Interviewer: The target is peroxiredoxin from Caldimonas thermodepolymerans: MSQDPRELVVLVTRGTDHELSSVAFTIACGGITAGLKVTAFLTSAAVDLVRRNAADMAHVPPLDPLRQLMTDFMARGGTIIACPPCVKASGYTQADFIDGVEVAGASVIHEKFRNGAASLSF

The starting minibinder is: NDRRLRRARNSLYDEFAELMRKKLSKKALRRAKRMARRGLRLYRASRSRRLRRQFRFMMKNLRRYYRRYLREKGEKGDRELDRLFKEAQ

Structure prediction before any mutation:
């Protein structure tokens, strides 16, 4: 058995206008608290979440504001990965994103699954 | 012209964040009104469903800001802002 923490991949597909984006990051933060190594993989509309200042508009009480959830997630060791074709399709580049966001293809996530990572989708 | 609309979207994200950091004031409300006028025009010009949703969402958040202003300052509504938000539904 691996000595590394069990991995959780949280797939996020919704934009700033959908409450599930906030739920996804709330669950992702909870995974870190539970001792999991958590990666949030952003596809489709979810790449908008990491555009600077976009998440400032998203708050679904009683959940924390989305910007705060994402910032806390990364500060606690969580990884945010944005899907490259989705980033390009939205007209973003790395310079548009908040600090710490990685742009990497799904092969990174597939390797985690090959190594036994669990997944949740939002 | 999606490239031009995407640039305007990005500019509005930044401008809205600046607005939200400032104290409520008549000056800030006038800025919110200008943003609402632009937001409605951009919403109407957008052919992409994603861009339309983004501009509509910005309009919803400007309305939320406006309602907070009215509540906290005890002021009557602004006719133009009421019309702009109705047209963005």
């Amino acid at each position: 058995m691996s000595q590394d923490p069990r991995e959780l991949v949280v797939l996020v597909t919704r934009g700033t206008d959908h409450e599930l984006s906030s739920v996804a990051f709330t669950i992702a933060c909870g995974g870190i608290t539970a001792g999991l190594k958590v990666t949030a993989f952003l596809t489709s509309a979810a790449v908008d979440l990491v555009r600077r200042n976009a998440a400032d508009m998203a708050h679904v009480p009683p959940l924390d504001p989305l910007r705060q959830l994402m910032t806390d997630f990364m500060a606690r060791g969580g990884t945010i990965i944005a899907c490259p074709p989705c980033v390009k399709a939205s007209g973003y580049t790395q310079a548009d994103f908040i600090d710490g966001v990685e742009v990497a293809g799904a092969s990174v996530i597939h390797e985690k699954f090959r190594n036994g990572a669990a997944s949740l989708s939002f | 012209n999606d490239r031009r609309l995407r640039r305007a979207r990005n500019s509005l994200y930044d401008e809205f964040a600046e607005l939200m950091r400032k104290k409520l004031s008549k000056k800030a409300l006038r800025r919110a009104k200008r943003m609402a006028r632009r937001g409605l025009r951009l919403y109407r010009a957008s052919r992409s469903r994603r861009l339309r949703r983004q501009f509509r969402f910005m309009m919803k958040n400007l309305r939320r800001y406006y309602r907070r202003y009215l509540r906290e300052k005890g002021e009557k509504g602004d006719r133009e802002l009421d019309r702009l938000f109705k047209e963005a539904q």

Designer: All structures and outcomes here are computed predictions, not laboratory measurements.

Interviewer: The first round is D14Y. The binder's D14, in helix 1, forms a salt bridge with target R51 and a hydrogen bond with N53. What happens?

Designer: Computed binding goes down sharply, and the binder cannot be placed reliably. Tyrosine is bulky and neutral, so losing the charge pair is a likely cause.

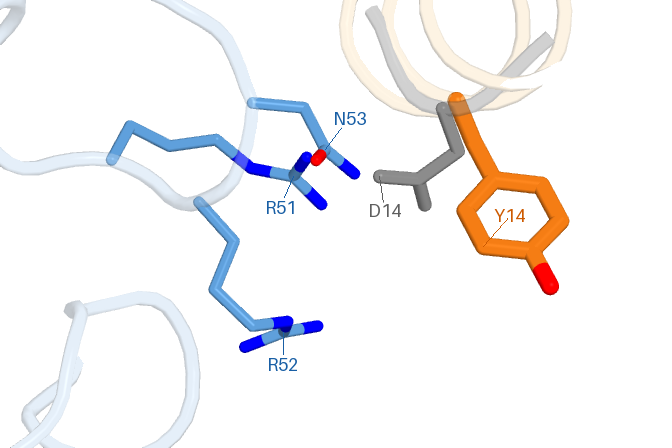
D14Y overlaid on the earlier pose near target R51, R52 and N53, with the old side chain gray, the new one orange and target residues blue. These views use one predicted model apiece and draw its polar contacts as dashes; only those that persist from model to model count as bonds in the text.

Interviewer: What about N10R with F57L? N10 rests against target R51, while F57, in helix 3, covers target T16, D17 and M57.

Designer: The pair is predicted to be very damaging, leaving no dependable binding arrangement. Arginine might repel target R51, and leucine offers less surface than a ring, but their effects cannot be separated.

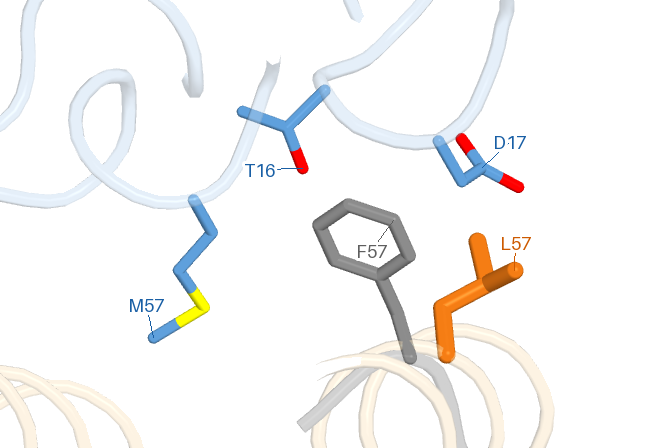
F57L overlaid on the earlier pose near target T16, D17 and M57.

Interviewer: And N10I with R50L? N10 touches target R51, and R50, in helix 3, hydrogen-bonds to target S90.

Designer: This is expected to reduce affinity. The binder sits differently, with I10 against target D48 and R51, and L50 against D17, H18 and A58. Losing polar anchors may let it move.

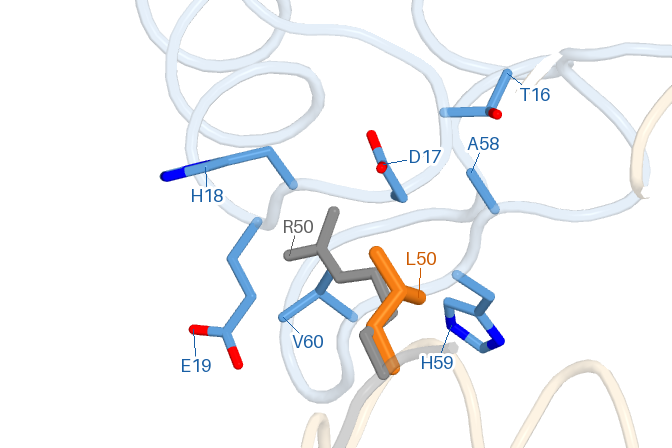
R50L, with the old binder overlaid on the new pose, near target D17, H18 and A58.

Interviewer: Next come R9F and L29M. R9 hydrogen-bonds to the backbone of target S90 and leans on Y92; L29, in helix 2, has no lasting target contact.

Designer: Computed binding goes up, making this the incumbent. Neither new residue holds on to the target. Elsewhere, binder R3 and Y13 gain hydrogen bonds to the backbone of target K88 and A54, respectively, while D14 loses its bond to N53. A small resettling might help, but neither edit can claim the credit.

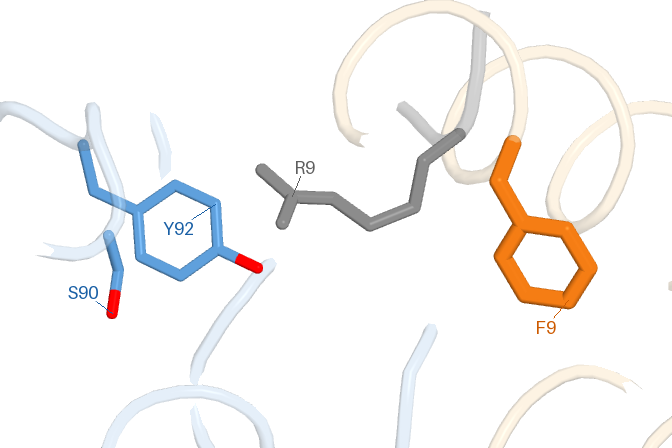
R9F near target S90 and Y92.

Interviewer: What does G77R do, at a loop position with no regular target contact?

Designer: It is predicted to be neutral, so the incumbent stays. The arginine finds no partner either.

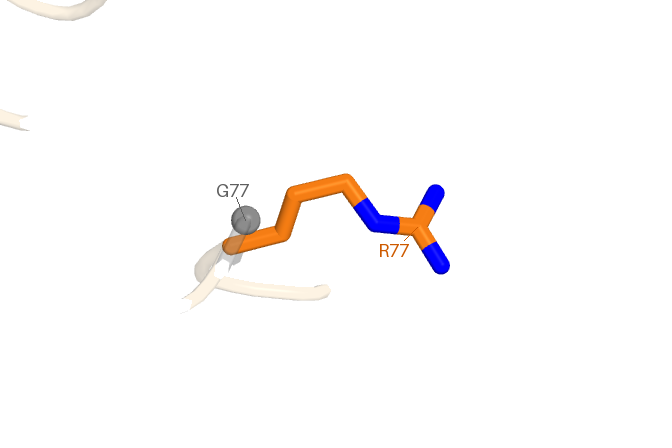
G77R, with no target residue close enough to draw.

Interviewer: How about R6H with D14N? R6 lies against target S90, and D14 pairs with R51 and touches N53.

Designer: Together they are expected to hurt badly. H6 only grazes target S90, and N14 hydrogen-bonds to R51 without a charge to pair with it. Binder R50 and Q54 also lose hydrogen bonds. The missing salt bridge would fit D14Y, though histidine may contribute.

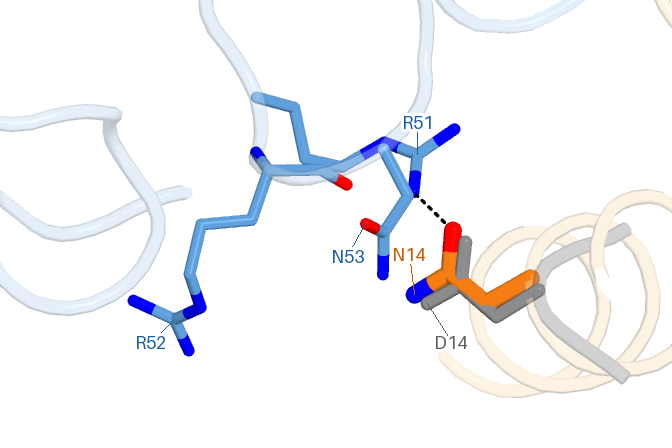
D14N near target R51, R52 and N53.

Interviewer: Consider N10D with M59L. In the incumbent, N10 touches target R51 and hydrogen-bonds to Y92; binder M59 makes no consistent contact.

Designer: Computed binding drops steeply. D10 gains a salt bridge with target R51 but gives up Y92, and L59 stays uninvolved. Binder R50 loses target A45 and S90, and R3 loses K88. The new charge pair apparently cannot offset these losses.

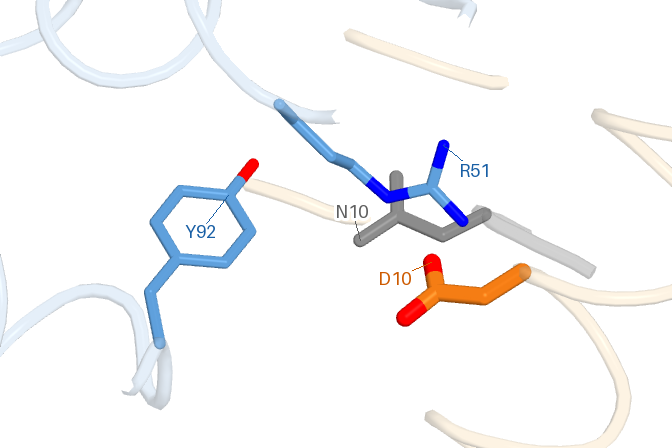
N10D near target R51 and Y92.

Interviewer: And N10S with R50Q? N10 has those same partners, while R50 touches target A45, forms a salt bridge with D48 and hydrogen-bonds to S90.

Designer: A large reduction in affinity is expected. S10 keeps only target R51, and Q50 has just a hydrogen bond to D48. Both side chains are shorter, and probably cannot span the same partners.

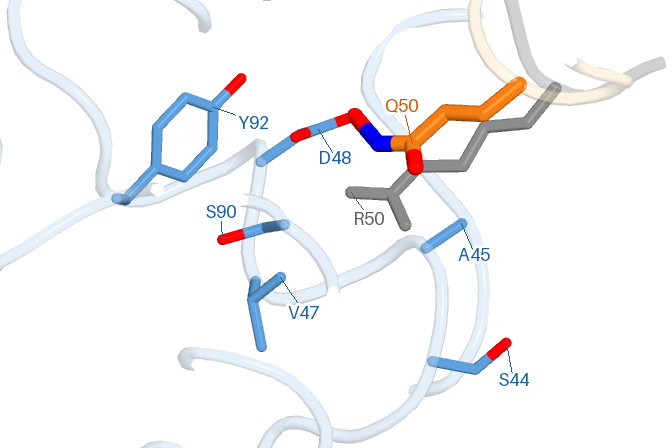
R50Q near target A45, D48, S90 and Y92.

Interviewer: What of Q54E with N61Q, both in helix 3? Q54 hydrogen-bonds to target D48, and N61 touches target M57.

Designer: They are predicted to be highly damaging. Q61 still reaches target M57, but E54 puts negative charge beside D17 and D48. Repulsion is the likelier culprit, even though binder R6 gains a salt bridge with D48.

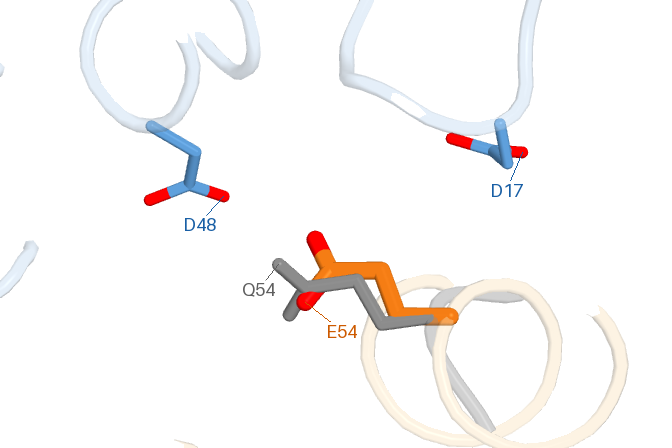
Q54E near target D17 and D48.

Interviewer: Suppose N10D comes with F57M. N10 meets target R51 and Y92, and F57 covers target T16, D17, M57 and A58.

Designer: Computed binding falls a long way, and the binder shifts. D10 again pairs with target R51 and loses Y92. The new methionine keeps target T16 and M57 but trades D17 and A58 for D48 and A54. A flexible chain may seat the helix less well than a ring, though N10D is also suspect.

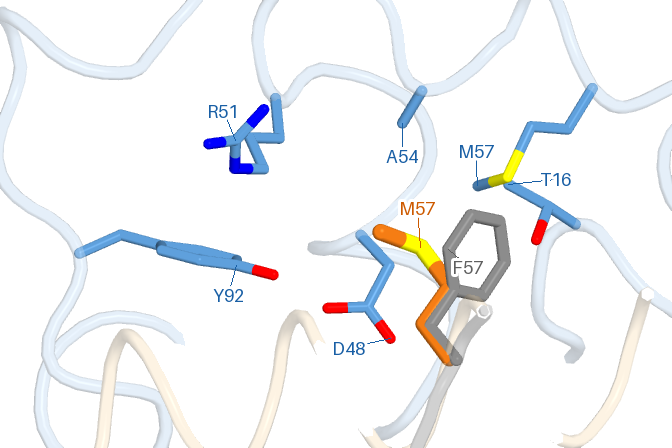
F57M, with the old binder overlaid on the new pose, near target T16, D48, A54 and M57.

Interviewer: How do R3Q and R6K fare? In helix 1, R3 hydrogen-bonds to the backbone of target K88, and R6 touches S90.

Designer: They are predicted to be tolerated, without displacing the incumbent. Q3 bonds to the backbone of target K88 and A89; K6 touches S90 and Y92 and forms a salt bridge with D48. Both remain hydrogen-bond donors, which may be enough here.

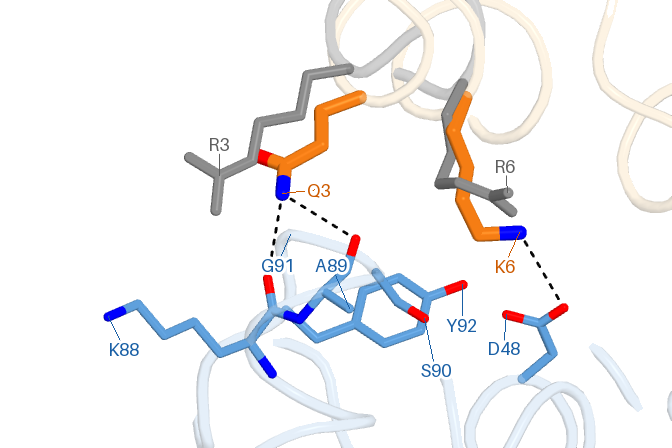
R3Q and R6K near target D48, K88, A89, S90 and Y92.

Interviewer: And D14L with F57W? D14 meets target R51 and N53; F57 sits over target T16, D17, M57 and A58.

Designer: This is expected to reduce affinity greatly, and no trustworthy placement emerges. Leucine cannot make the salt bridge, and tryptophan may crowd its site; either could be responsible.

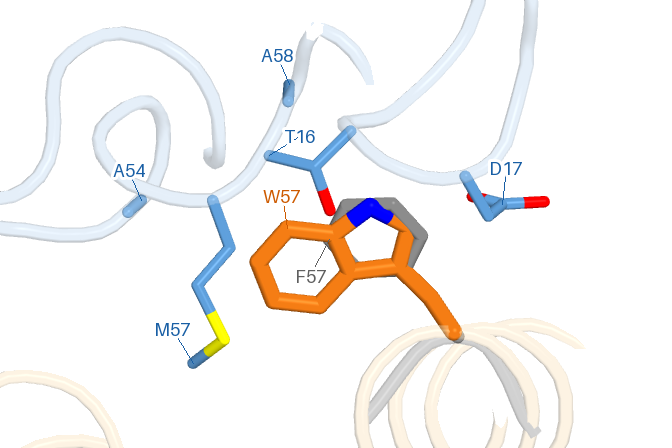
F57W overlaid on the earlier pose near target T16, D17, M57 and A58.

Interviewer: What about F16V? F16, in helix 1, lies against target M57.

Designer: It is predicted to be advantageous and becomes the incumbent. V16 still touches target M57, although binder R3 loses its bond to K88. A smaller hydrophobic group may fit more comfortably, but the contacts do not explain the gain.

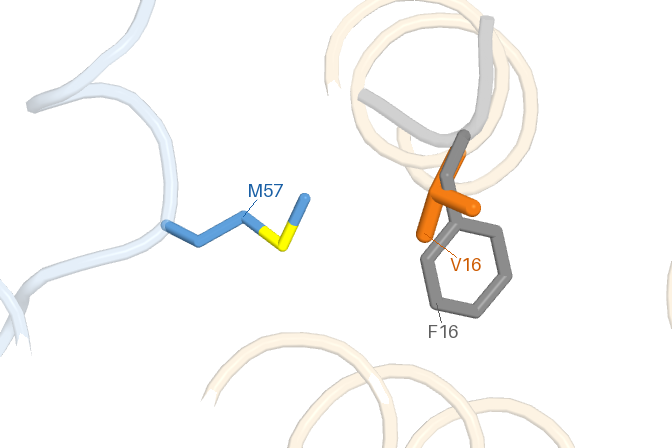
F16V near target M57.

Interviewer: Then S46A, at a loop position that does not steadily touch the target?

Designer: Computed binding is essentially unchanged, and the edit is not kept. Alanine makes no contact either, and binder Q54 loses a hydrogen bond to target T16 at no evident cost.

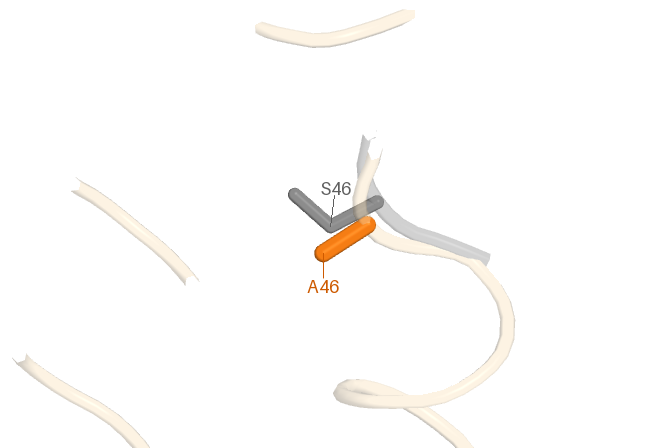
S46A, with no target residue close enough to draw.

Interviewer: What does A17E do? A17, in helix 1, now touches target M57.

Designer: It is expected to hurt. Glutamate keeps that contact but also presses against target D56, so like charges probably repel.

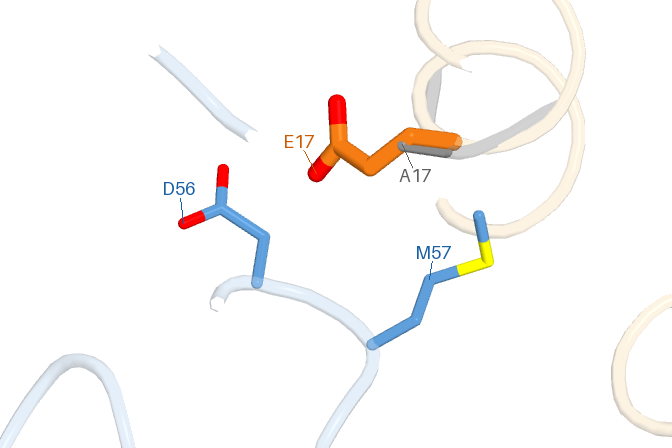
A17E near target D56 and M57.

Interviewer: And Y13F? Y13 lies against target A54 and M57 and hydrogen-bonds to the A54 backbone.

Designer: Computed binding goes down. The ring keeps both neighbors, but the hydrogen bond disappears with the hydroxyl, and binder A17 loses target M57. The hydroxyl likely helps position this helix.

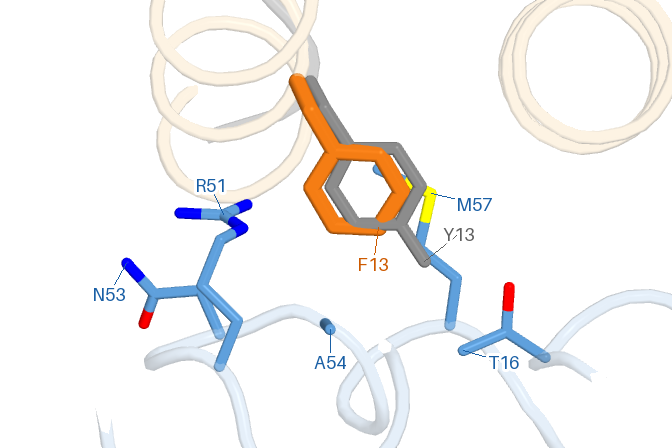
Y13F near target A54 and M57.

Interviewer: How about F9R with L12G? Neither F9 nor L12, both in helix 1, has a lasting target contact.

Designer: The pair is expected to enhance affinity and becomes the incumbent. R9 regains the backbone of target S90 and its contact with Y92, while G12 touches nothing on the target. Binder R6 bonds to the target A89 backbone again, and Y13 trades its A54 hydrogen bond for contact with R51. Arginine's contacts may help, but removing it earlier also accompanied a predicted gain, so the credit stays with the pair.

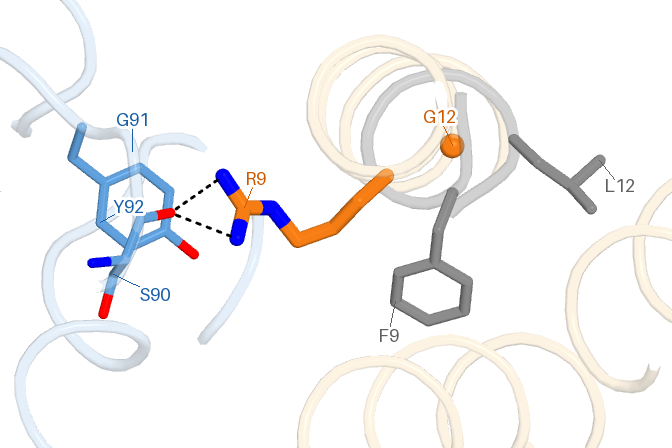
F9R and L12G, with target S90, G91 and Y92.

Interviewer: Which design is best overall?

Designer: That one, which carries L12G, F16V and L29M and has far better predicted binding than the start: NDRRLRRARNSGYDEVAELMRKKLSKKAMRRAKRMARRGLRLYRASRSRRLRRQFRFMMKNLRRYYRRYLREKGEKGDRELDRLFKEAQ

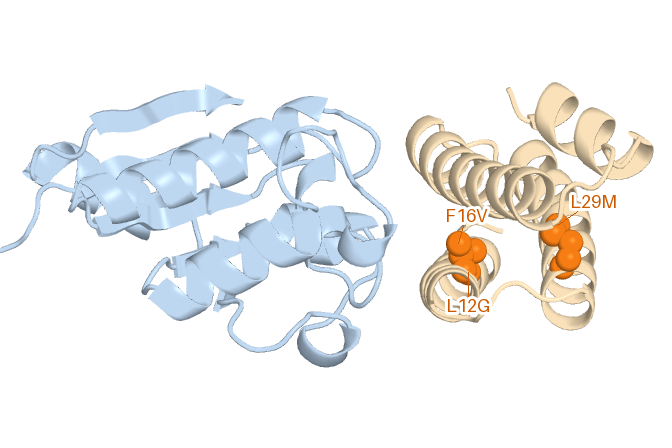
The final complex, with the target pale blue, the binder pale orange and side chains that differ from the start as orange spheres.

Interviewer: What does this target want from a binder?

Designer: The predictions favor an interface carried by helices 1 and 3. On helix 1, they favor acidic D14 opposite target R51, the neutral amide of N10 nearby, and Y13 with its hydroxyl. Around target M57, they prefer valine to phenylalanine at binder position 16, and alanine to glutamate at 17. Long positive side chains at 6 and 9 suit the target's A89 to Y92 stretch, though R9 is not indispensable.

On helix 3, they favor R50 reaching target D48 and S90, neutral Q54 beside D48, and F57 over T16, D17, M57 and A58, although these were changed only in paired edits. Binder R53, never varied, pairs with target D17, and N61 touches target M57.

They argue against removing the charge at binder position 14, shortening R50, replacing F57 with leucine, methionine or tryptophan, and placing acidic side chains near target D17, D48 or D56.